# Mutating a nanobody against a PadR domain protein

The target was the Transcription regulator PadR N-terminal domain-containing protein from Actinomycetota.

Target sequence: MRLTLQVQLTLRAMLDELDRELYGLELVEATGLPPGTIYPIMARLESAGWVSSRWEEIGQEAKGRPRRRYYRLCSGGIVQARAALASSDARRQARARGPIGDVLPGATG

Starting nanobody, numbered sequentially along the chain: QVQLVESGGGLVQAGGSLRLSCAASGSPISSYNTGWYRQAPGKQRELVAAILRSGETIYADSVKGRFTLSRDNAKNTVYLQMNSLKPEDTAVYYCNVWRGRDYWGQGTQVTVSS

Predicted starting complex, target first:
Amino acid sequence: MRLTLQVQLTLRAMLDELDRELYGLELVEATGLPPGTIYPIMARLESAGWVSSRWEEIGQEAKGRPRRRYYRLCSGGIVQARAALASSDARRQARARGPIGDVLPGATG
Amino acid sequence: QVQLVESGGGLVQAGGSLRLSCAASGSPISSYNTGWYRQAPGKQRELVAAILRSGETIYADSVKGRFTLSRDNAKNTVYLQMNSLKPEDTAVYYCNVWRGRDYWGQGTQVTVSS
Repeated sequence: MRLTLQVQLTLRAMLDELDRELYGLELVEATGLPPGTIYPIMARLESAGWVSSRWEEIGQEAKGRPRRRYYRLCSGGIVQARAALASSDARRQARARGPIGDVLPGATG
Repeated sequence: QVQLVESGGGLVQAGGSLRLSCAASGSPISSYNTGWYRQAPGKQRELVAAILRSGETIYADSVKGRFTLSRDNAKNTVYLQMNSLKPEDTAVYYCNVWRGRDYWGQGTQVTVSS
């Protein structure tokens, strides 16, 4: 799967919230990406097996709003997402460290 | 803001064991998800194991049953116990924590000879 910048933003948002499931509007708010971008990304991630989803249980419709579809990263998805994002971060870190190494990104300490 | 220092790497014979440590300073390590990654020459960096803020652990298939993560909050340290080591485990191992931002250690070399 291609990791465009928009997909990377979505994965980072999900990786920061691994303790809970997120619904579409939460992902919109966290990423700044519109629903027309978020939902196709989630469909692609689910098709790739990185994300799973479930619908809110029927009894919760009594809250007077439409049912939410909740998303979470699967364990394999976490492994894959962290590997892909770590490669991007490693290239940025290598440029920031130069030949000395052993510093945090953007720091000389 | 957190700094990470890895230790425990070295040379070991196949079938042997090593314990890697990732000591954090500046913030509680329990506030972050923590991952161990490795990078062998000519290969991309890969996630080996992670311990989430919740305490849940995740392992790459290649290390399941052989590697065990633990977190000692009093010492602000995450450990990777590596048992039944194989030559293909040879790599530089990196500690990372993430929550909003990523922080990386410098890496520690693990070499497994046959």

All structures and binding outcomes described here were computed predictions, not measurements.

## Variant 1: N33→Y and W98→K

The nanobody's N33, in CDR1, grazed target L15 and L18. Its W98, in CDR3, hydrogen-bonded to the target's L15 backbone and lay against L15 and R82. Together the mutations were predicted to weaken binding greatly, and no reliable complex emerged. Lysine would replace a broad ring with a positive charge beside R82, but the paired change left the blame unassigned.

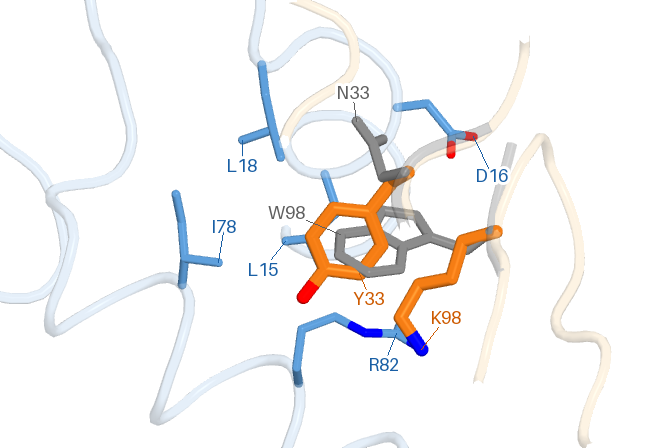
W98→K and N33→Y overlaid on the earlier pose near L15, L18 and R82, with old side chains gray, new ones orange and target residues blue. Dashes in these pictures mark polar contacts in a single prediction; the text goes by what most predictions agree on, which may be fewer bonds.

## Variant 2: W98→F

This mutation kept an aromatic ring where the starting design's W98 met target L15 and R82. Predicted affinity fell sharply, and the pose became uncertain. Phenylalanine is smaller and lacks the indole NH, so tryptophan's breadth and its ability to donate a hydrogen bond may both have mattered.

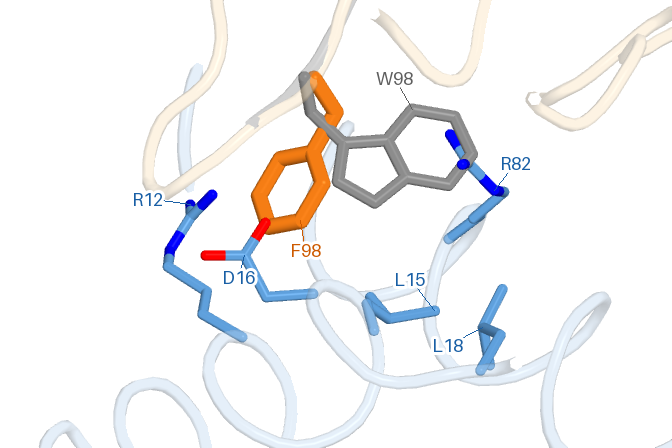
W98→F with target L15, L18 and R82.

## Variant 3: N33→Q

N33, only lightly in contact with target L15 and L18, was lengthened by a methylene. Predicted binding was greatly reduced, with no dependable pose. Such faint contacts did not explain the loss; perhaps the longer amide crowded neighboring nanobody residues.

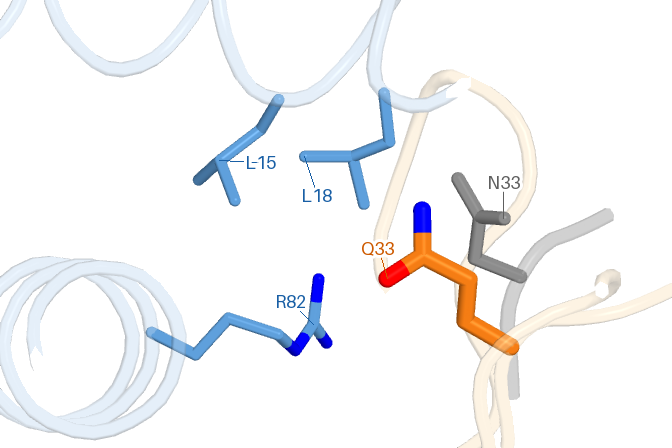
N33→Q near target L15, L18 and R82.

## Variant 4: D102→N

D102 in CDR3 formed salt bridges with target R12 and R82, while also lying near the like-charged target D89. Its neutral counterpart was predicted to be very harmful, and the nanobody had no convincing placement. Attraction to the arginines probably outweighed any repulsion from D89.

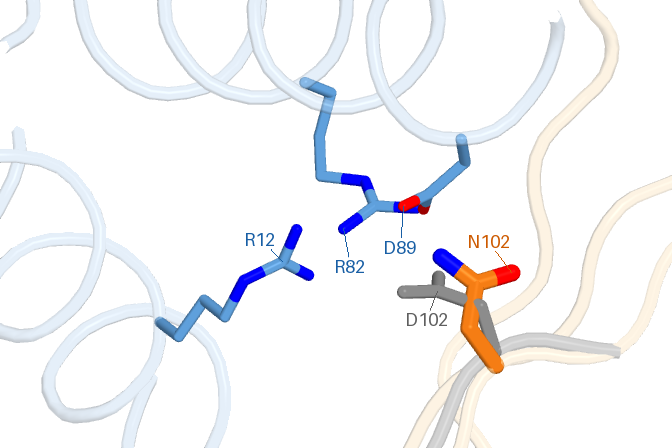
D102→N overlaid on the earlier pose beside target R12, R82 and D89.

## Variant 5: L52→I and R53→K

In CDR2, L52 rested on target L18, and R53 formed a salt bridge with target D19. These conservative mutations were expected to reduce affinity, and the pose was uncertain. Hydrophobicity and charge were preserved, which pointed to side-chain shape or reach, although either mutation could have been responsible.

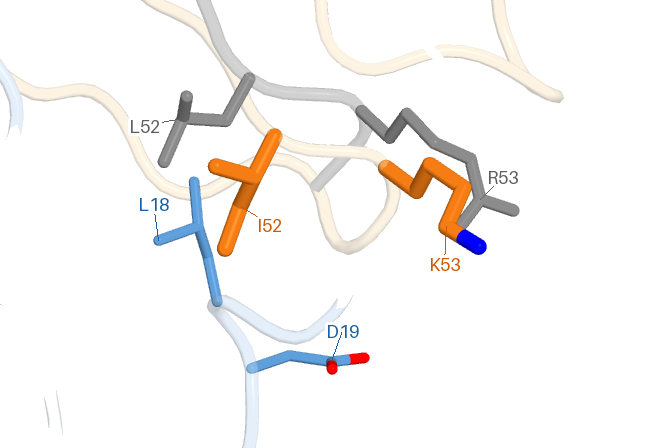
L52→I and R53→K with target L18 and D19.

## Variant 6: I58→Y

I58 in CDR2 made a hydrophobic contact with I78 on a target helix. With tyrosine there, predicted affinity dropped steeply and no trustworthy complex formed. The long ring may have been too bulky for a space that suited isoleucine.

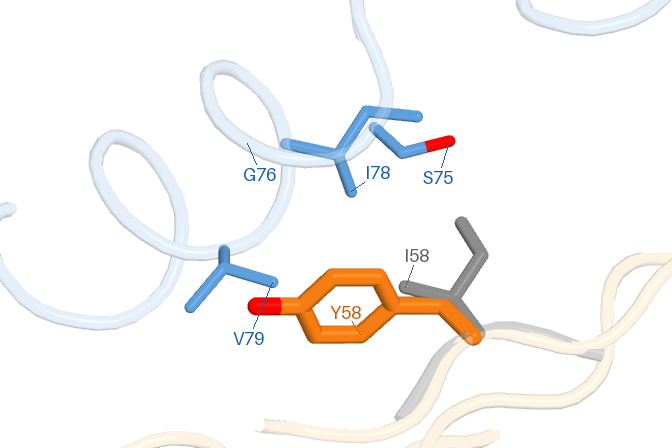
I58→Y overlaid on the earlier pose near target S75, I78 and V79.

## Variant 7: R99→Y

R99 in CDR3 only brushed target D16. Tyrosine was predicted to strengthen binding, and this variant became the working design. Y99 packed against D16, and the nanobody's I58 gained a contact with target S75. Arginine had formed no salt bridge despite its complementary charge, so a stiffer, flatter side chain probably made better use of that surface.

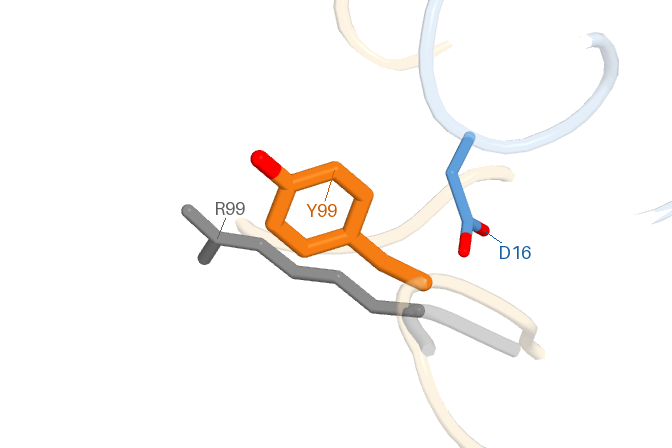
R99→Y beside target D16.

## Variant 8: I58→Y

The tyrosine mutation was repeated in the Y99 working design, where I58 touched both S75 and I78 of the target. Predicted binding was again much reduced, without a credible pose. Seeing this in both backgrounds supported the idea that the helix left little room for a ring.

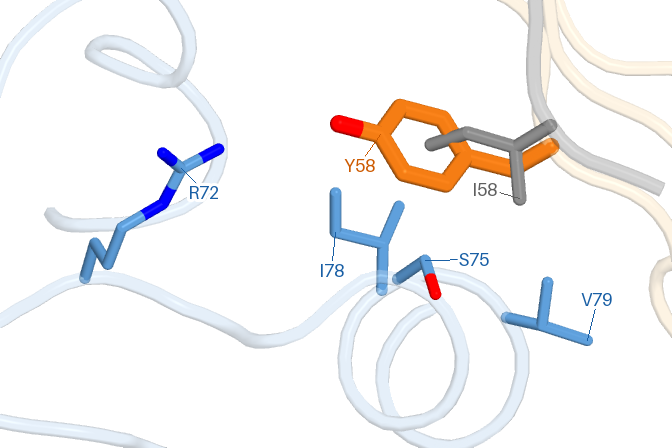
I58→Y near target S75, I78 and V79.

## Variant 9: R53→I

Isoleucine replaced the CDR2 arginine that paired with target D19. This was expected to reduce affinity severely, and the binding mode was unresolved. A short hydrocarbon cannot form a salt bridge, so D19 presumably lost its partner.

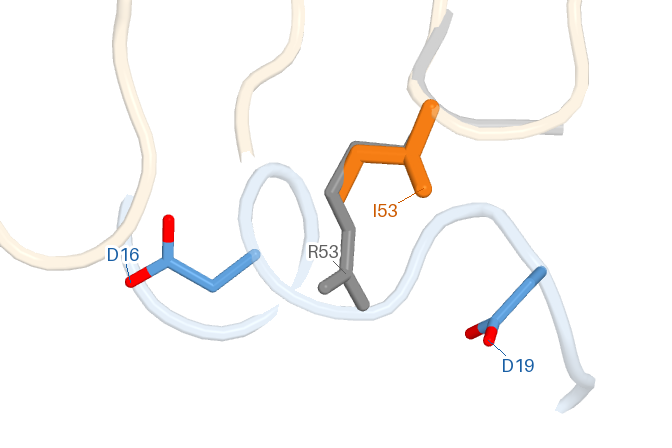
R53→I overlaid on the earlier pose near target D16 and D19.

## Variant 10: N33→S

N33, at the fringe of target L15 and L18, was shortened to serine. The mutation was predicted to be highly harmful and gave no reliable pose. Crowding could not readily explain both this and the glutamine result. Asparagine's particular geometry may instead have helped organize the binding loops.

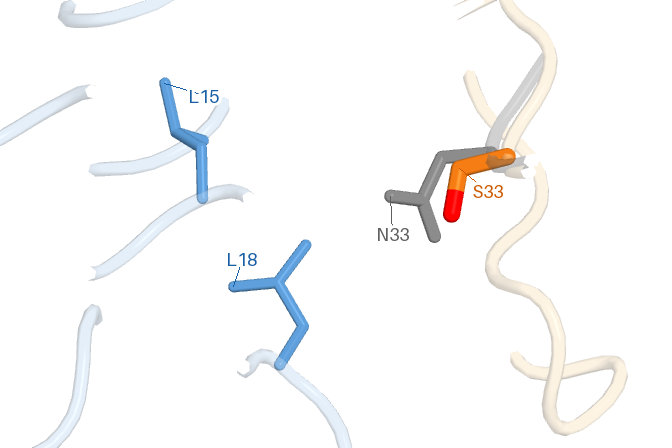
N33→S overlaid on the earlier pose with target L15 and L18.

## Variant 11: R53→K and D102→E

In the working design, R53 paired with target D19, while D102 paired with target R82 and remained near D89. Both mutations preserved charge, yet predicted affinity fell heavily and the complex was poorly defined. The salt bridges may have required precise lengths and head groups, though the separate effects could not be distinguished.

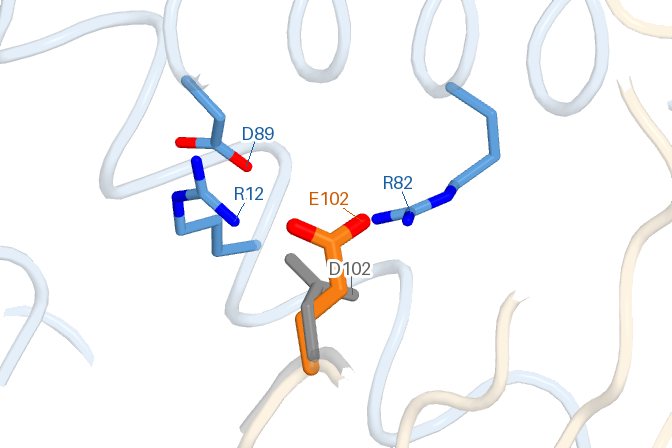
D102→E overlaid on the earlier pose beside target R12, R82 and D89.

## Variant 12: R53→F

An aromatic ring took the place of R53, the partner of target D19. It was predicted to weaken binding substantially, leaving no dependable placement. As with isoleucine, nonpolar bulk apparently could not substitute for a guanidinium group facing a carboxylate.

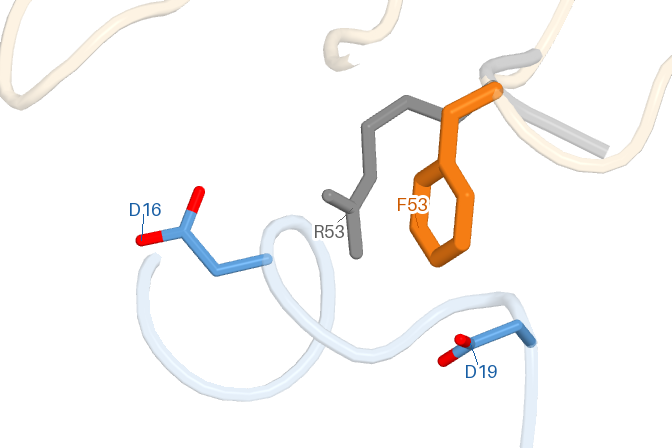
R53→F overlaid on the earlier pose near target D16 and D19.

## Variant 13: N33→M

Methionine put a flexible hydrophobic chain where N33 skimmed target L15 and L18. Predicted binding was drastically reduced, and the pose was unreliable. Longer, shorter and nonpolar replacements had now all fared badly, consistent with a structural role for asparagine that its target contacts did not reveal.

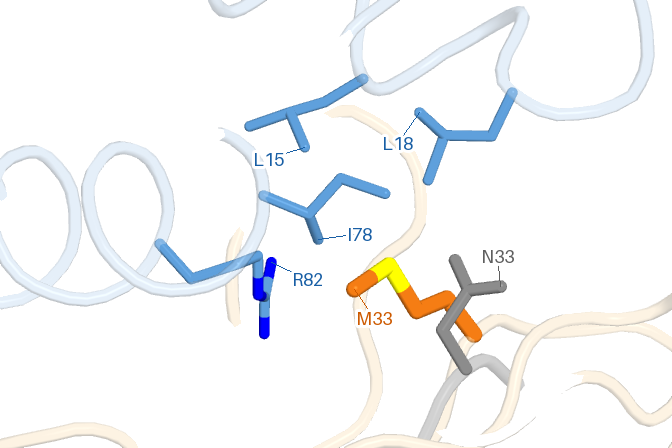
N33→M among target L15, L18, I78 and R82.

## Variant 14: Y99→S

Serine kept a hydroxyl but removed the Y99 ring that lay against target D16. Predicted affinity fell a long way, with no convincing complex. Together with the earlier arginine, this suggested that the position benefited from aromatic packing more than from polarity alone.

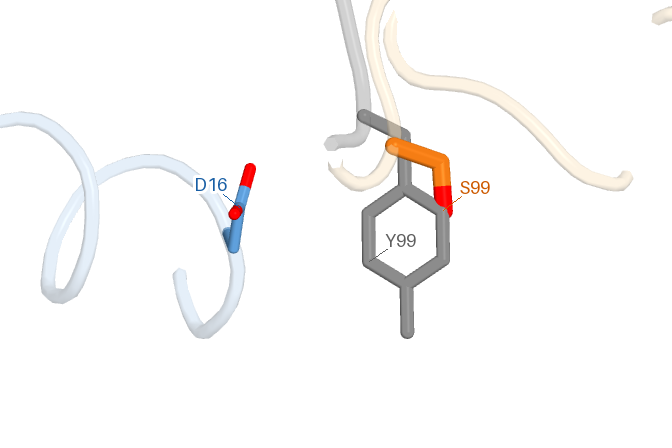
Y99→S beside target D16.

## Variant 15: D102→K

This mutation reversed the charge of D102, which sat between its salt-bridge partner R82 and the acidic D89 on the target. It was expected to reduce affinity greatly, and no reliable pose was found. Any attraction to D89 apparently failed to offset placing a cation by R82, in keeping with the result for neutral asparagine.

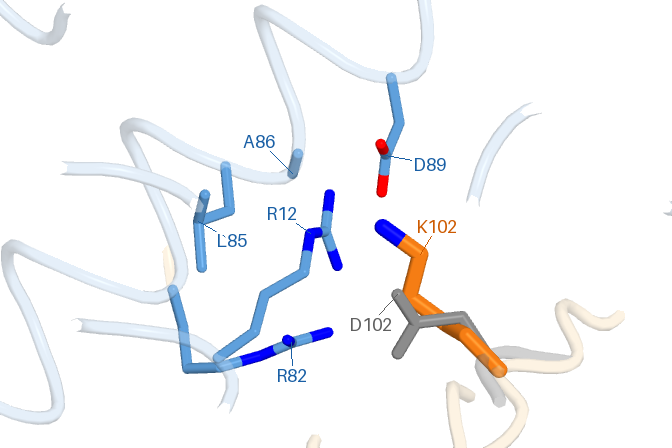
D102→K overlaid on the earlier pose near target R12, R82 and D89.

## Variant 16: Y59→W and G100→Y

Y59 in CDR2 had no persistent target contact, and G100 in CDR3 hydrogen-bonded to target D16 through its own backbone. Predicted binding was improved, and both mutations entered the working design.

Y100 kept the backbone bond, packed against D16 and added a hydrogen bond to target E17. W59 only grazed target V79, while the nanobody's W98 picked up a contact with target L18. The contacts made Y100 the likelier contributor, but neither mutation was tested alone.

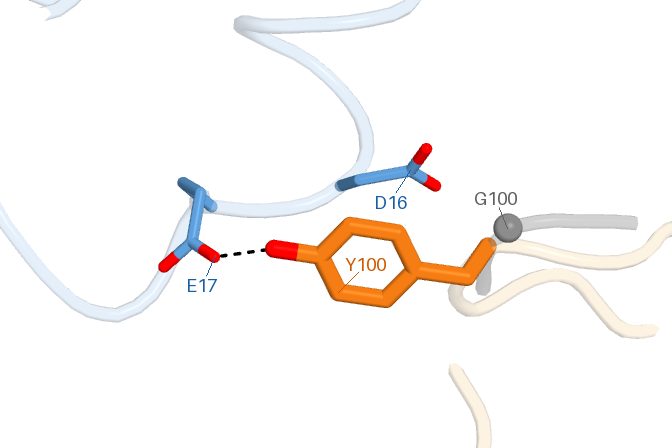
G100→Y with target D16 and E17.

## Variant 17: S54→D

S54 in CDR2 made marginal contact with target D19. Aspartate was predicted to be very harmful, and the nanobody's placement became uncertain. The new negative charge may have repelled D19 or competed with it for the neighboring nanobody residue R53.

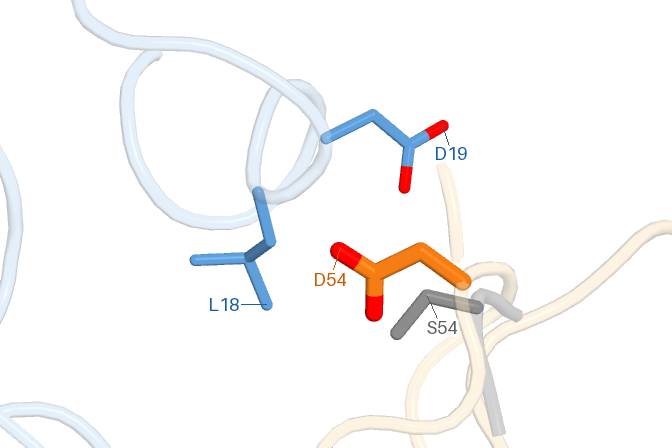
S54→D overlaid on the earlier pose near target L18 and D19.

## Variant 18: Y100→R

Y100 lay against target D16, bonded to it through the backbone, and hydrogen-bonded to target E17. With arginine in its place, predicted affinity fell.

R100 still packed on D16 and formed a salt bridge with E17, but the backbone bond disappeared. Elsewhere, the nanobody's E56 paired with target R72, while framework Y37 lost its packing on target R82, and framework L47 lost its packing on I78 and R82. The nanobody may have shifted, gaining ion pairs at the expense of a close fit to the helix.

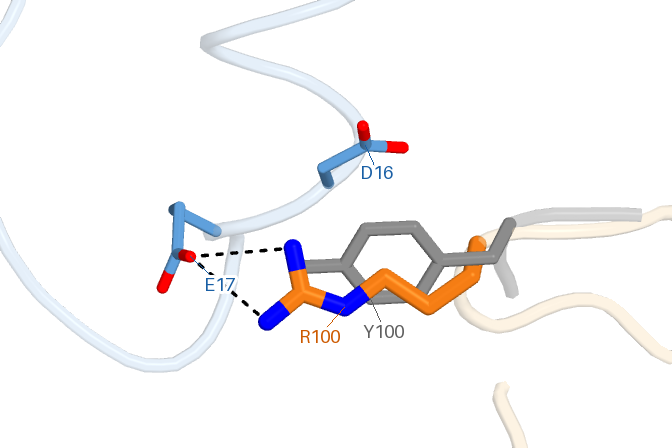
Y100→R with target D16 and E17.

## Variant 19: N96→D

N96 in CDR3 hydrogen-bonded to target R82. Aspartate was expected to enhance affinity, and the mutation was kept. The hydrogen bond became a salt bridge, although the nanobody's W98 lost its contact with target L18. Aspartate has nearly the same shape as asparagine, so it probably added attraction while preserving the approach to R82.

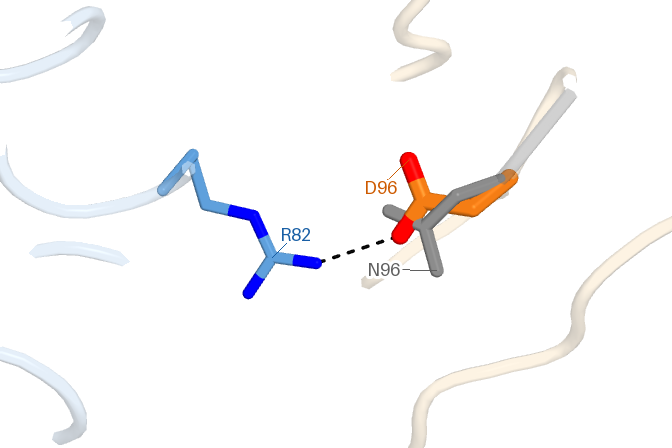
N96→D beside target R82.

## What the predictions favor against this target

The best design carried Y59→W, N96→D, R99→Y and G100→Y. Its modelled interface was confident, and its predicted binding was far better than that of the starting nanobody.

Final sequence: QVQLVESGGGLVQAGGSLRLSCAASGSPISSYNTGWYRQAPGKQRELVAAILRSGETIWADSVKGRFTLSRDNAKNTVYLQMNSLKPEDTAVYYCDVWYYRDYWGQGTQVTVSS

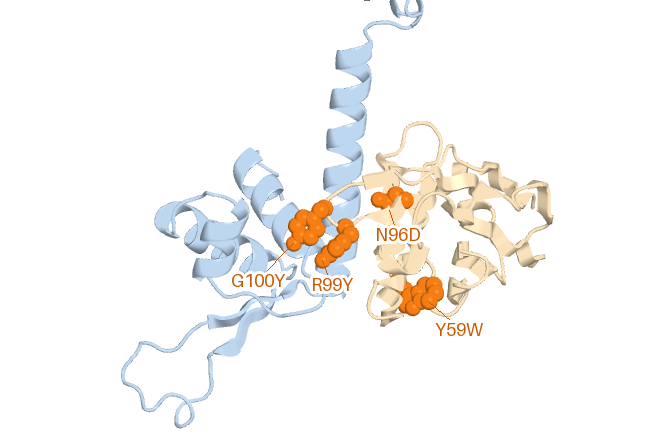
The final complex, with the target pale blue, the nanobody pale orange and side chains that differ from the start as orange spheres.

Target R82 was the center of the modelled interface. The predictions favored aspartates at nanobody positions 96 and 102 to pair with it, and tryptophan at 98 to pack against it and L15 while bonding to the L15 backbone. Framework Y37 also hydrogen-bonded to R82 and lay against it. Along the same helical face, nanobody L47 covered I78, V79 and R82, I58 met S75 and I78, and W104 rested on A86. Of these supporting residues, only I58 was varied, and its compact hydrophobic side chain was preferred to tyrosine.

Around the target's D16 to D19 stretch, the favored chemistry depended on position. Tyrosines at nanobody positions 99 and 100 packed on D16, with Y100 also bonding to E17, and both outperformed arginine despite the acidic surroundings. Target D19, in contrast, was best served by arginine at 53, with the adjacent L52 covering target L18. The contribution of W59 remained unresolved.

The predictions argued against removing or reversing the charge at nanobody position 102, shrinking the rings at 98 or 99, placing hydrophobic residues at 53, or adding an acid at 54. They also favored leaving N33 alone, since every replacement tried was predicted to be very harmful even though it scarcely met the target.